User: The target is a DUF1842 domain-containing protein from Pseudomonas.

Target sequence: MNSTRIDPIRYLNGESSKFGKFTATTIVVRHPSYPPPHSELRIIGNTPYGGGAHGVILVIQRSEINIGKYQIAEKSDVTAIYGYGEPSYFDNNGTLEIEAFNSKDQYVKGRFSFTSEIADTTVNGEFEITGFERNQIEHPTLSSD

Starting binder: MTKEERKKKREKLIKTYSKPIDDLLDKIFADIKDEEERKQLKWMYKGEILADIIQVEVYLNDN

Computed backbone of the complex, before any changes:
Amino acid sequence: MNSTRIDPIRYLNGESSKFGKFTATTIVVRHPSYPPPHSELRIIGNTPYGGGAHGVILVIQRSEINIGKYQIAEKSDVTAIYGYGEPSYFDNNGTLEIEAFNSKDQYVKGRFSFTSEIADTTVNGEFEITGFERNQIEHPTLSSD
Amino acid sequence: MTKEERKKKREKLIKTYSKPIDDLLDKIFADIKDEEERKQLKWMYKGEILADIIQVEVYLNDN
């Protein structure tokens, strides 16, 4: 259908107090349709840096995703990874706020604020993303021709 | 277990598994021509895999 195309809203932006801002060029949301209690939501945004990336991975291990604030901590339903080249896989603590979520519309909006002890920085950011990966991984670059 | 002991244990897990994970992901993404894209995907999948490994360690230690 010509002329009906509207670009989906897809952004994830963050800022490290130590390493500066990042604007994600790769954004992925995974929300597989598993039977309860195995539901999860993953929100990933990064941009190339060094031998890796500058970005975040947010993992929400909940059967239902509700609007609200969640604790980011290793023993909570929400964990985070921050990377500035090399990832900081643990000791990331703070808050994730989900401002809107609709699995039918494949839409999520929110913000995060956490301290990464390993990277010795505070990380803040926001995202608004339409379009999730389902139980299929068809990243455009994997079809590379 | 103290905070420092947990940190050292997790650093060891990362050090132990990073090479095998890197080798696997390099094979999986070998056909991706764009180097930056390949790096971003590898970073993403490696991060997710190691996060899951660390979460299993947290679960097993009841802390």
């Amino acid at each position: 259908m010509n002329s009906t195309r509207i670009d989906p809203i897809r952004y994830l932006n963050g800022e490290s107090s130590k390493f500066g801002k990042f604007t994600a060029t790769t954004i992925v949301v995974r929300h597989p349709s598993y039977p309860p209690p195995h539901s999860e939501l993953r929100i990933i945004g990064n941009t190339p840096y060094g031998g890796g990336a500058h970005g975040v991975i947010l993992v929400i291990q909940r059967s239902e995703i509700n609007i609200g604030k969640y604790q980011i901590a290793e023993k909570s339903d929400v964990t985070a990874i921050y990377g500035y080249g090399e990832p900081s896989y643990f000791d990331n603590n703070g808050t994730l706020e989900i401002e809107a979520f609709n699995s039918k519309d494949q839409y999520v909006k929110g913000r995060f604020s956490f301290t990464s002890e390993i990277a010795d920085t505070t990380v803040n950011g926001e995202f608004e993303i339409t379009g999730f990966e389902r139980n299929q991984i068809e990243h455009p670059t994997l079809s590379s021709d | 277990m103290t905070k420092e002991e947990r940190k050292k244990k997790r650093e060891k897990l990362i050090k132990t598994y990073s090479k095998p994970i890197d080798d696997l992901l390099d094979k999986i993404f070998a056909d991706i021509k764009d180097e930056e894209e390949r790096k971003q995907l590898k970073w993403m999948y490696k991060g997710e895999i190691l996060a899951d490994i660390i979460q299993v360690e947290v679960y097993l230690n009841d802390n």

Model: All structures and binding outcomes here are computational estimates, and none has been measured.

User: Is a binder with leucine in place of Glu37 and tyrosine in place of Trp43 predicted to be an improvement or a regression?

Model: Glu37 hydrogen-bonds to the target's His139. Trp43 lies against target residues including Asn46, Ala53, Gly55, Ile57 and Gly83, and hydrogen-bonds to the Gly85 backbone. The prediction is a large regression, with no reliable bound arrangement. Tyrosine may cover this glycine-rich patch poorly, though either mutation could be responsible.

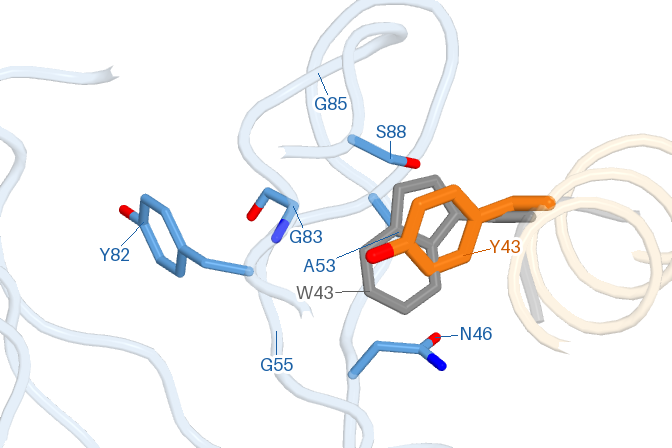
Tyrosine in place of Trp43 near the target's Asn46, Gly55 and Gly85, with the old side chain gray, the new one orange and target residues blue. Here and below, any dashes link polar atoms that lie close in one sampled model; the discussion ignores those that don't recur across predictions.

User: Is tyrosine in place of Glu36 expected to give a stronger binder?

Model: Glu36 rests against the target's Pro48. No, the mutant is predicted to be weaker. Tyrosine meets the same proline, and aromatic rings often pair well with proline, so the contacts leave the decline unexplained.

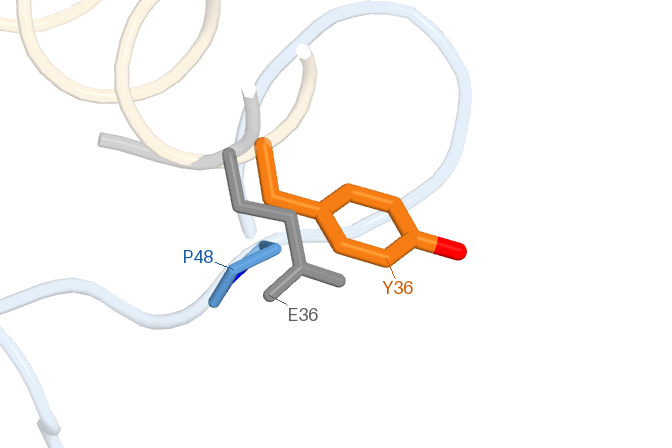
Tyrosine in place of Glu36, beside the target's Pro48.

User: Suppose the binder has tryptophan in place of Met44 and glutamate in place of Tyr45. Is that a predicted upgrade?

Model: Met44 packs against the target's Val28 and Ile44, while Tyr45 only grazes its Arg30. No, it is a steep downgrade, and the model cannot place the binder with confidence. A rigid indole may not fit where flexible methionine does, but the glutamate could also contribute.

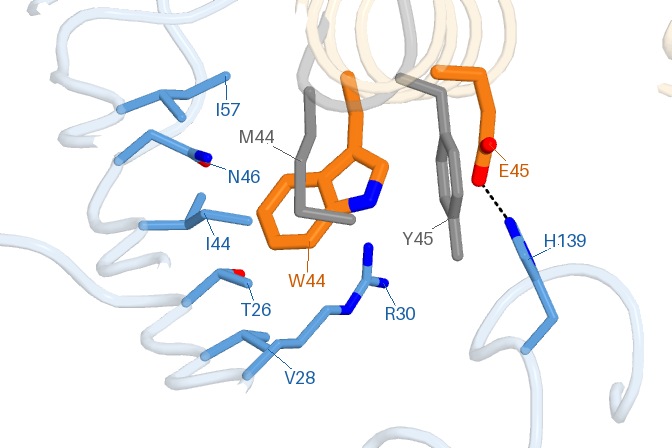
Tryptophan in place of Met44 and glutamate in place of Tyr45, near the target's Val28, Arg30 and Ile44.

User: Would alanine in place of Lys3 and histidine in place of Trp43 make the binder better?

Model: Lys3 has no lasting target contact, whereas Trp43 covers the glycine-rich patch. Probably not; predicted binding looks far worse, and no dependable complex emerges. Histidine is the likelier cause, since its smaller, more polar ring would bury less surface.

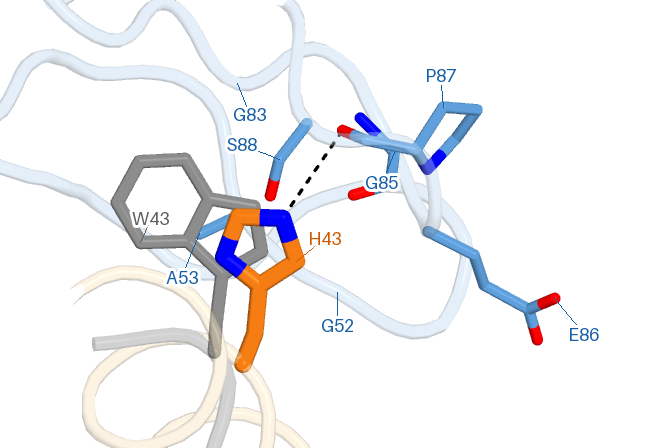
Histidine in place of Trp43, near the target's Ala53, Gly83, Gly85 and Pro87.

User: Do leucine in place of Glu11 and aspartate in place of Lys39 come out as an improvement or a regression?

Model: Glu11 just brushes the target's Phe90, and Lys39 its Gly50. The prediction is an improvement, so this mutant becomes the baseline. Leu11 makes no steady contact, but Asp39 settles against the target's Gly51 and Gly52, and the binder's Trp43 gains a hydrogen bond to the target's Ala53 backbone. A short side chain may let this loop sit closer, although the two mutations cannot be separated.

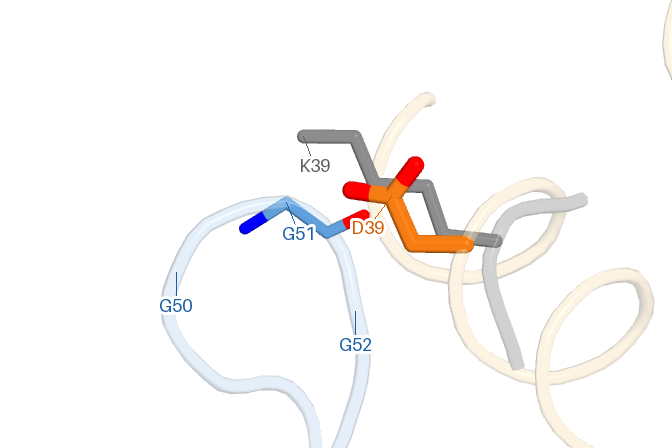
Aspartate in place of Lys39, beside the target's Gly50, Gly51 and Gly52.

User: With alanine in place of Glu48 and arginine in place of Gln55, is the binder predicted to be stronger than the baseline?

Model: Glu48 forms salt bridges with the target's Arg30 and Arg42 and leans on its Ile44. Gln55 skims the target's Gln61 and Thr79. No, predicted binding is much weaker. Arg55 hydrogen-bonds to Gln61 and Thr79, but Ala48 hardly reaches Arg42, and the binder shifts position. The new bonds probably cannot repay the lost charge pairing.

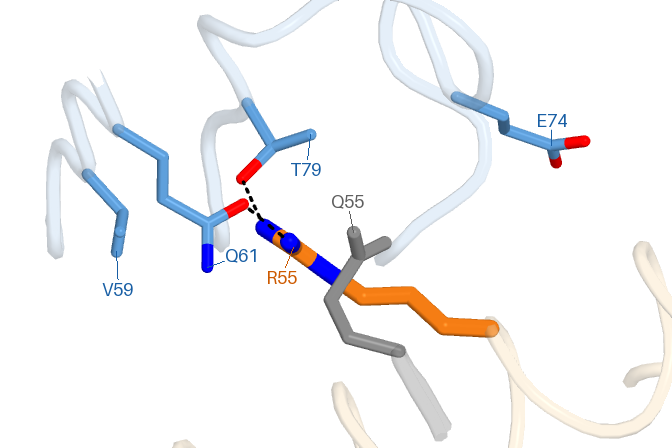
Arginine in place of Gln55, near the target's Gln61 and Thr79.

User: Suppose the only mutation is valine in place of Trp43. Would the model call that an upgrade?

Model: Besides its broad packing, Trp43 now hydrogen-bonds to the backbone of the target's Ala53 and Gly85. No, it is a severe predicted downgrade, without a credible binding mode. This isolates the position: like tyrosine and histidine, valine probably cannot match the indole's wide, flat surface, and its side chain donates no hydrogen bond.

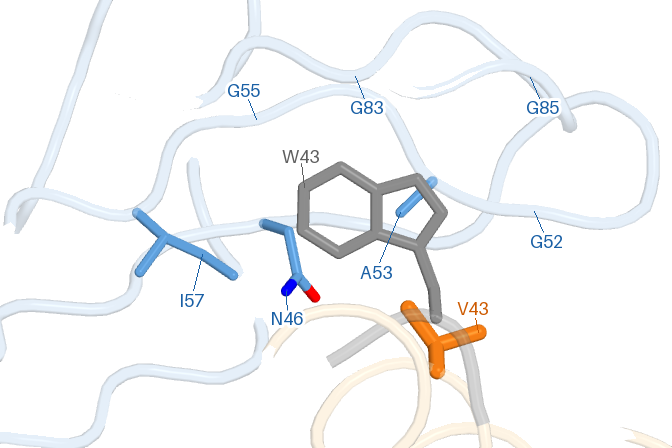
Valine in place of Trp43, near the target's Asn46, Ala53, Gly55 and Gly85.

User: Would valine in place of Ile28 make the binder better?

Model: Ile28, in the binder's first helix, has no consistent contact with the target. Probably not; predicted binding looks unchanged. Valine makes none either, so trimming a methyl group here seems to matter little. The baseline keeps isoleucine.

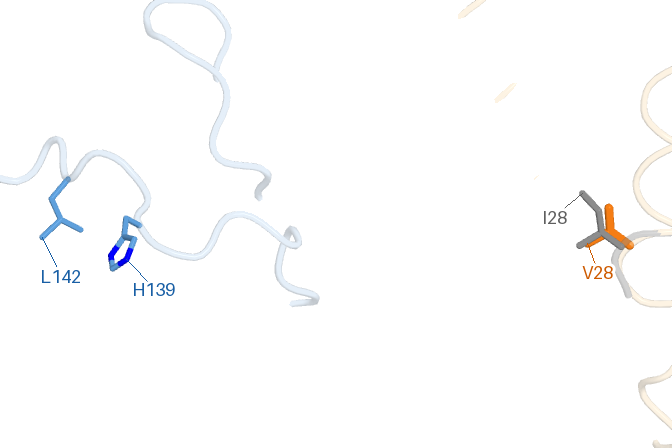
Valine in place of Ile28, with the target's His139 and Leu142.

User: What about isoleucine in place of Leu41 and alanine in place of Leu50: improvement or regression?

Model: Neither leucine, both in the binder's second helix, steadily touches the target in this baseline. The prediction is a regression. The replacements also make no steady contact, so the interface offers no explanation. Poorer packing within the binder is one possibility.

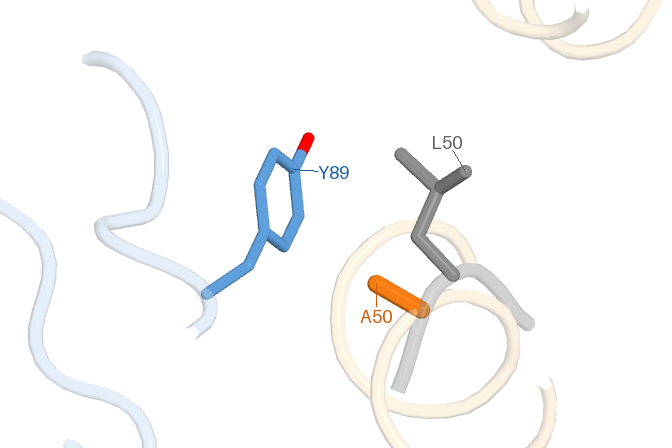
Alanine in place of Leu50, with the target's Tyr89.

User: Is a mutant with alanine in place of Glu48 and methionine in place of Gln55 expected to bind more strongly?

Model: Glu48 pairs with the target's Arg30 and Arg42, and Gln55 lightly meets its Gln61 and Thr79. No, it is expected to be far weaker, and its placement is uncertain. Both mutants with Ala48 fare badly despite different residues at 55, which suggests that losing the carboxylate is the main cost.

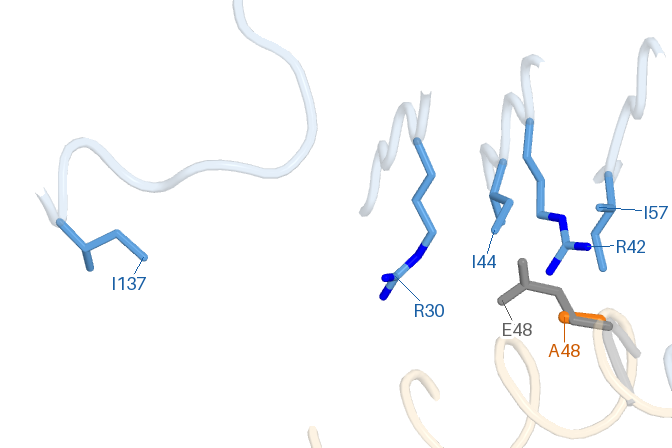
Alanine in place of Glu48, near the target's Arg30, Arg42 and Ile44.

User: Suppose we take lysine in place of Glu48 and leucine in place of Val58. Would that upgrade predicted binding?

Model: Glu48 bridges to those same target arginines, and Val58 rests on the target's Glu74. No, it is a major predicted downgrade. Lys48 brings a positive charge close to Arg42, Leu58 has no stable contact, and the binder moves. Repulsion replacing attraction is the likely reason, though Leu58 may share the blame.

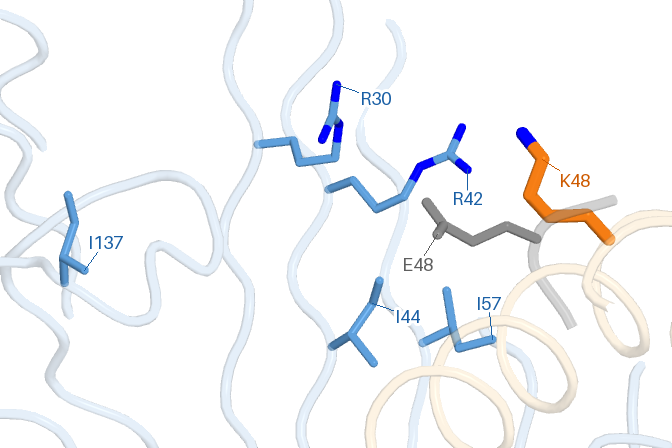
Lysine in place of Glu48, near the target's Arg30 and Arg42.

User: Would leucine in place of Lys9 and lysine in place of Glu36 make the binder better?

Model: Lys9 has no regular target contact, and Glu36 sits against the target's Pro48. Probably, yes; predicted binding is far better, and both mutations join the baseline. Leu9 stays off the interface and Lys36 still meets Pro48. Elsewhere, the binder's Gln40 gains packing on the target's Thr26, and the binder's Ala51 trades the target's Ile81 for Phe90. These modest changes do not explain so large a gain, and neither mutation can be credited alone.

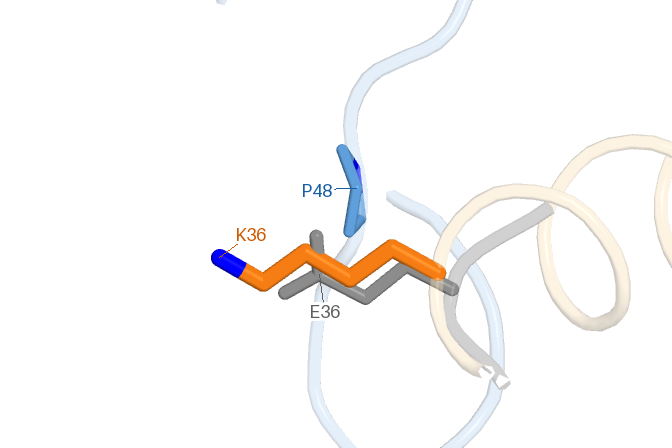
Lysine in place of Glu36, beside the target's Pro48.

User: On this baseline, is valine in place of Trp43 a predicted improvement or regression?

Model: Trp43 keeps its packing and backbone hydrogen bonds, and now also touches the target's Glu86. The prediction is again a large regression, with no trustworthy complex. The gains elsewhere apparently cannot make up for the missing indole.

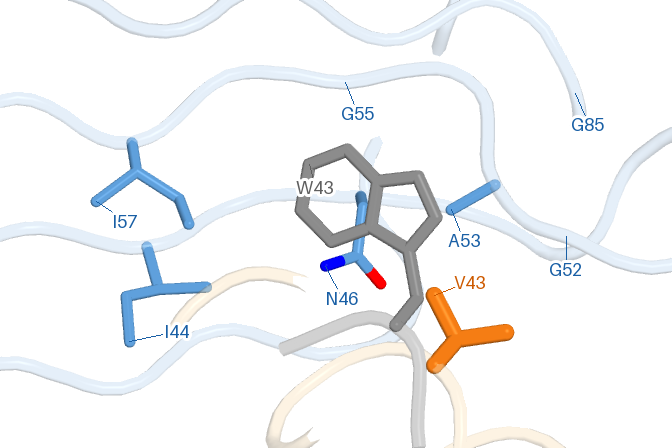
Valine in place of Trp43, near the target's Asn46, Gly52, Ile57 and Gly85.

User: Do asparagine in place of Arg6 and glutamate in place of Asp39 give a stronger predicted binder?

Model: Arg6 forms a salt bridge with the target's Glu74, while lying near its like-charged Lys75. Asp39 nestles against the target's Gly51 and Gly52. No, the mutant is predicted to be far weaker. Asn6 makes a hydrogen bond to Glu74 but loses the charge pairing, and Glu39 only grazes Gly51. The binder's Gln40 also loses some contact with the target's Asn46. Either mutation could be responsible, though both lysine and glutamate at 39 meet the loop poorly, suggesting that length matters.

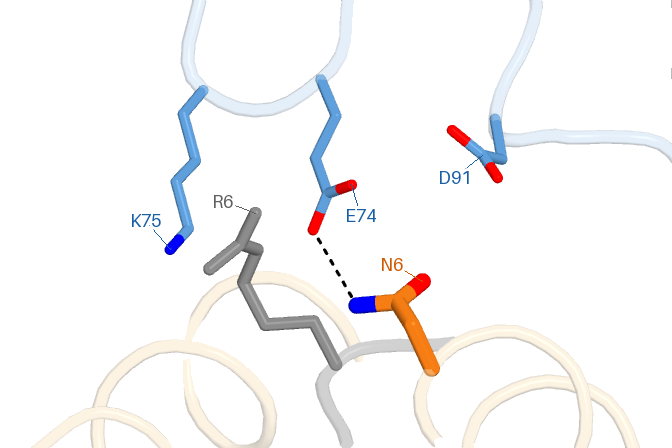
Asparagine in place of Arg6, near the target's Glu74, Lys75 and Asp91.

User: Suppose the binder carries valine in place of Ile14. Would that be an upgrade?

Model: Ile14 packs against the target's Ser88 and Phe90. No, the prediction is more of a wash. Valine retains both contacts, so a slightly smaller hydrophobic side chain seems sufficient. Ile14 stays in the baseline.

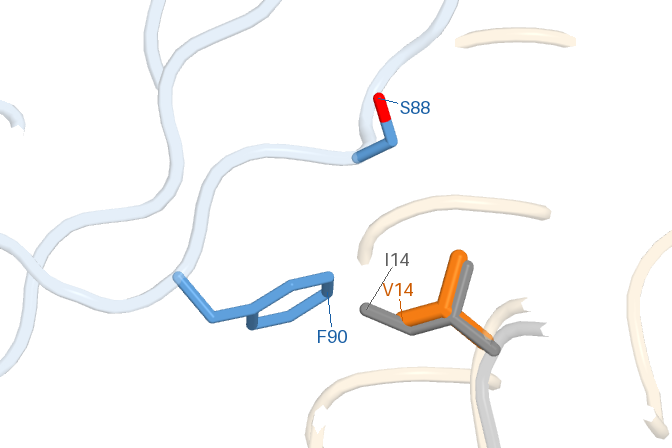
Valine in place of Ile14, beside the target's Ser88 and Phe90.

User: Would histidine in place of Ala51 make the binder better?

Model: Ala51 touches the target's Phe90. Probably, yes; predicted binding improves, and this mutant becomes the baseline. His51 packs against the target's Val59 and Ile81 and hydrogen-bonds to its Thr79, while some contacts of the binder's first helix rearrange. The ring probably fills space that alanine leaves open, and its polar nitrogen suits the threonine.

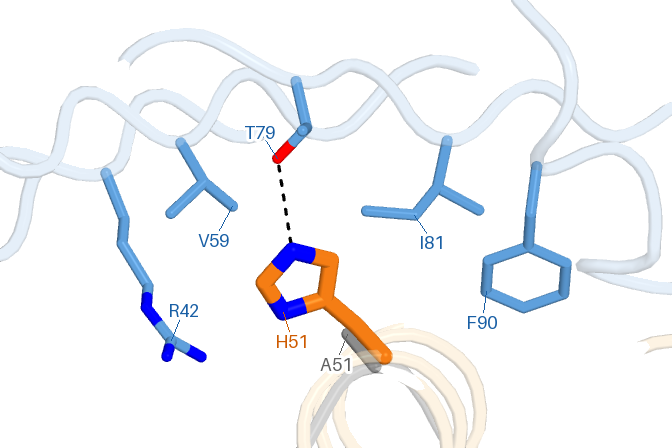
Histidine in place of Ala51, near the target's Val59, Thr79, Ile81 and Phe90.

User: Which design is best overall?

Model: The His51 mutant, which also carries Leu9, Leu11, Lys36 and Asp39. It is predicted to bind far better than the starting design, with a confidently modelled interface.

Final binder: MTKEERKKLRLKLIKTYSKPIDDLLDKIFADIKDEKERDQLKWMYKGEILHDIIQVEVYLNDN

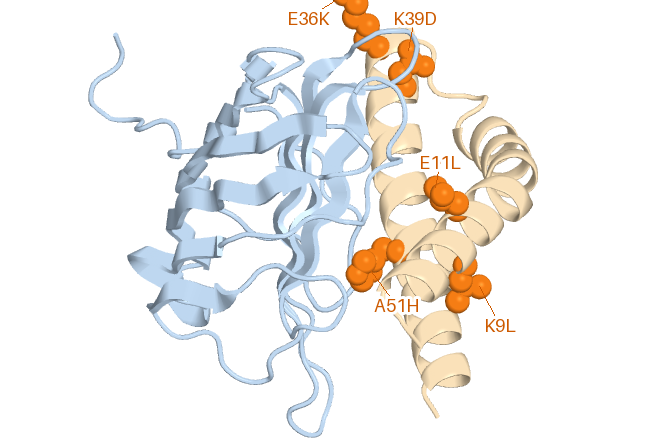
The whole final complex, with the target pale blue, the binder pale orange and side chains that differ from the start as orange spheres.

User: What does this target want from a binder?

Model: The predictions favor an interface carried mainly by the binder's second helix. They most clearly favor tryptophan at 43, lying across the target's glycine-rich patch and bonding to its backbone. They also favor glutamate at 48, facing the target's Arg30 and Arg42, and histidine at 51, reaching its Val59, Thr79 and Ile81.

Less certainly, since these positions change only alongside others, they favor a short aspartate at 39 against the target's glycine loop, methionine at 44 on its Val28 and Ile44, arginine at 6 near its Glu74, and Lys36 together with Leu9. The binder's Gln40, never varied, hydrogen-bonds to the target's Thr25, Thr26 and Asn46. Hydrophobic side chains at binder positions 14, 50 and 54 cover the target's Phe90, with isoleucine or valine serving at 14.

The predictions argue against smaller residues at binder position 43, alanine or a positive charge at 48, and tyrosine at 36, and they counsel caution with extra bulk at 44 or extra length at 39.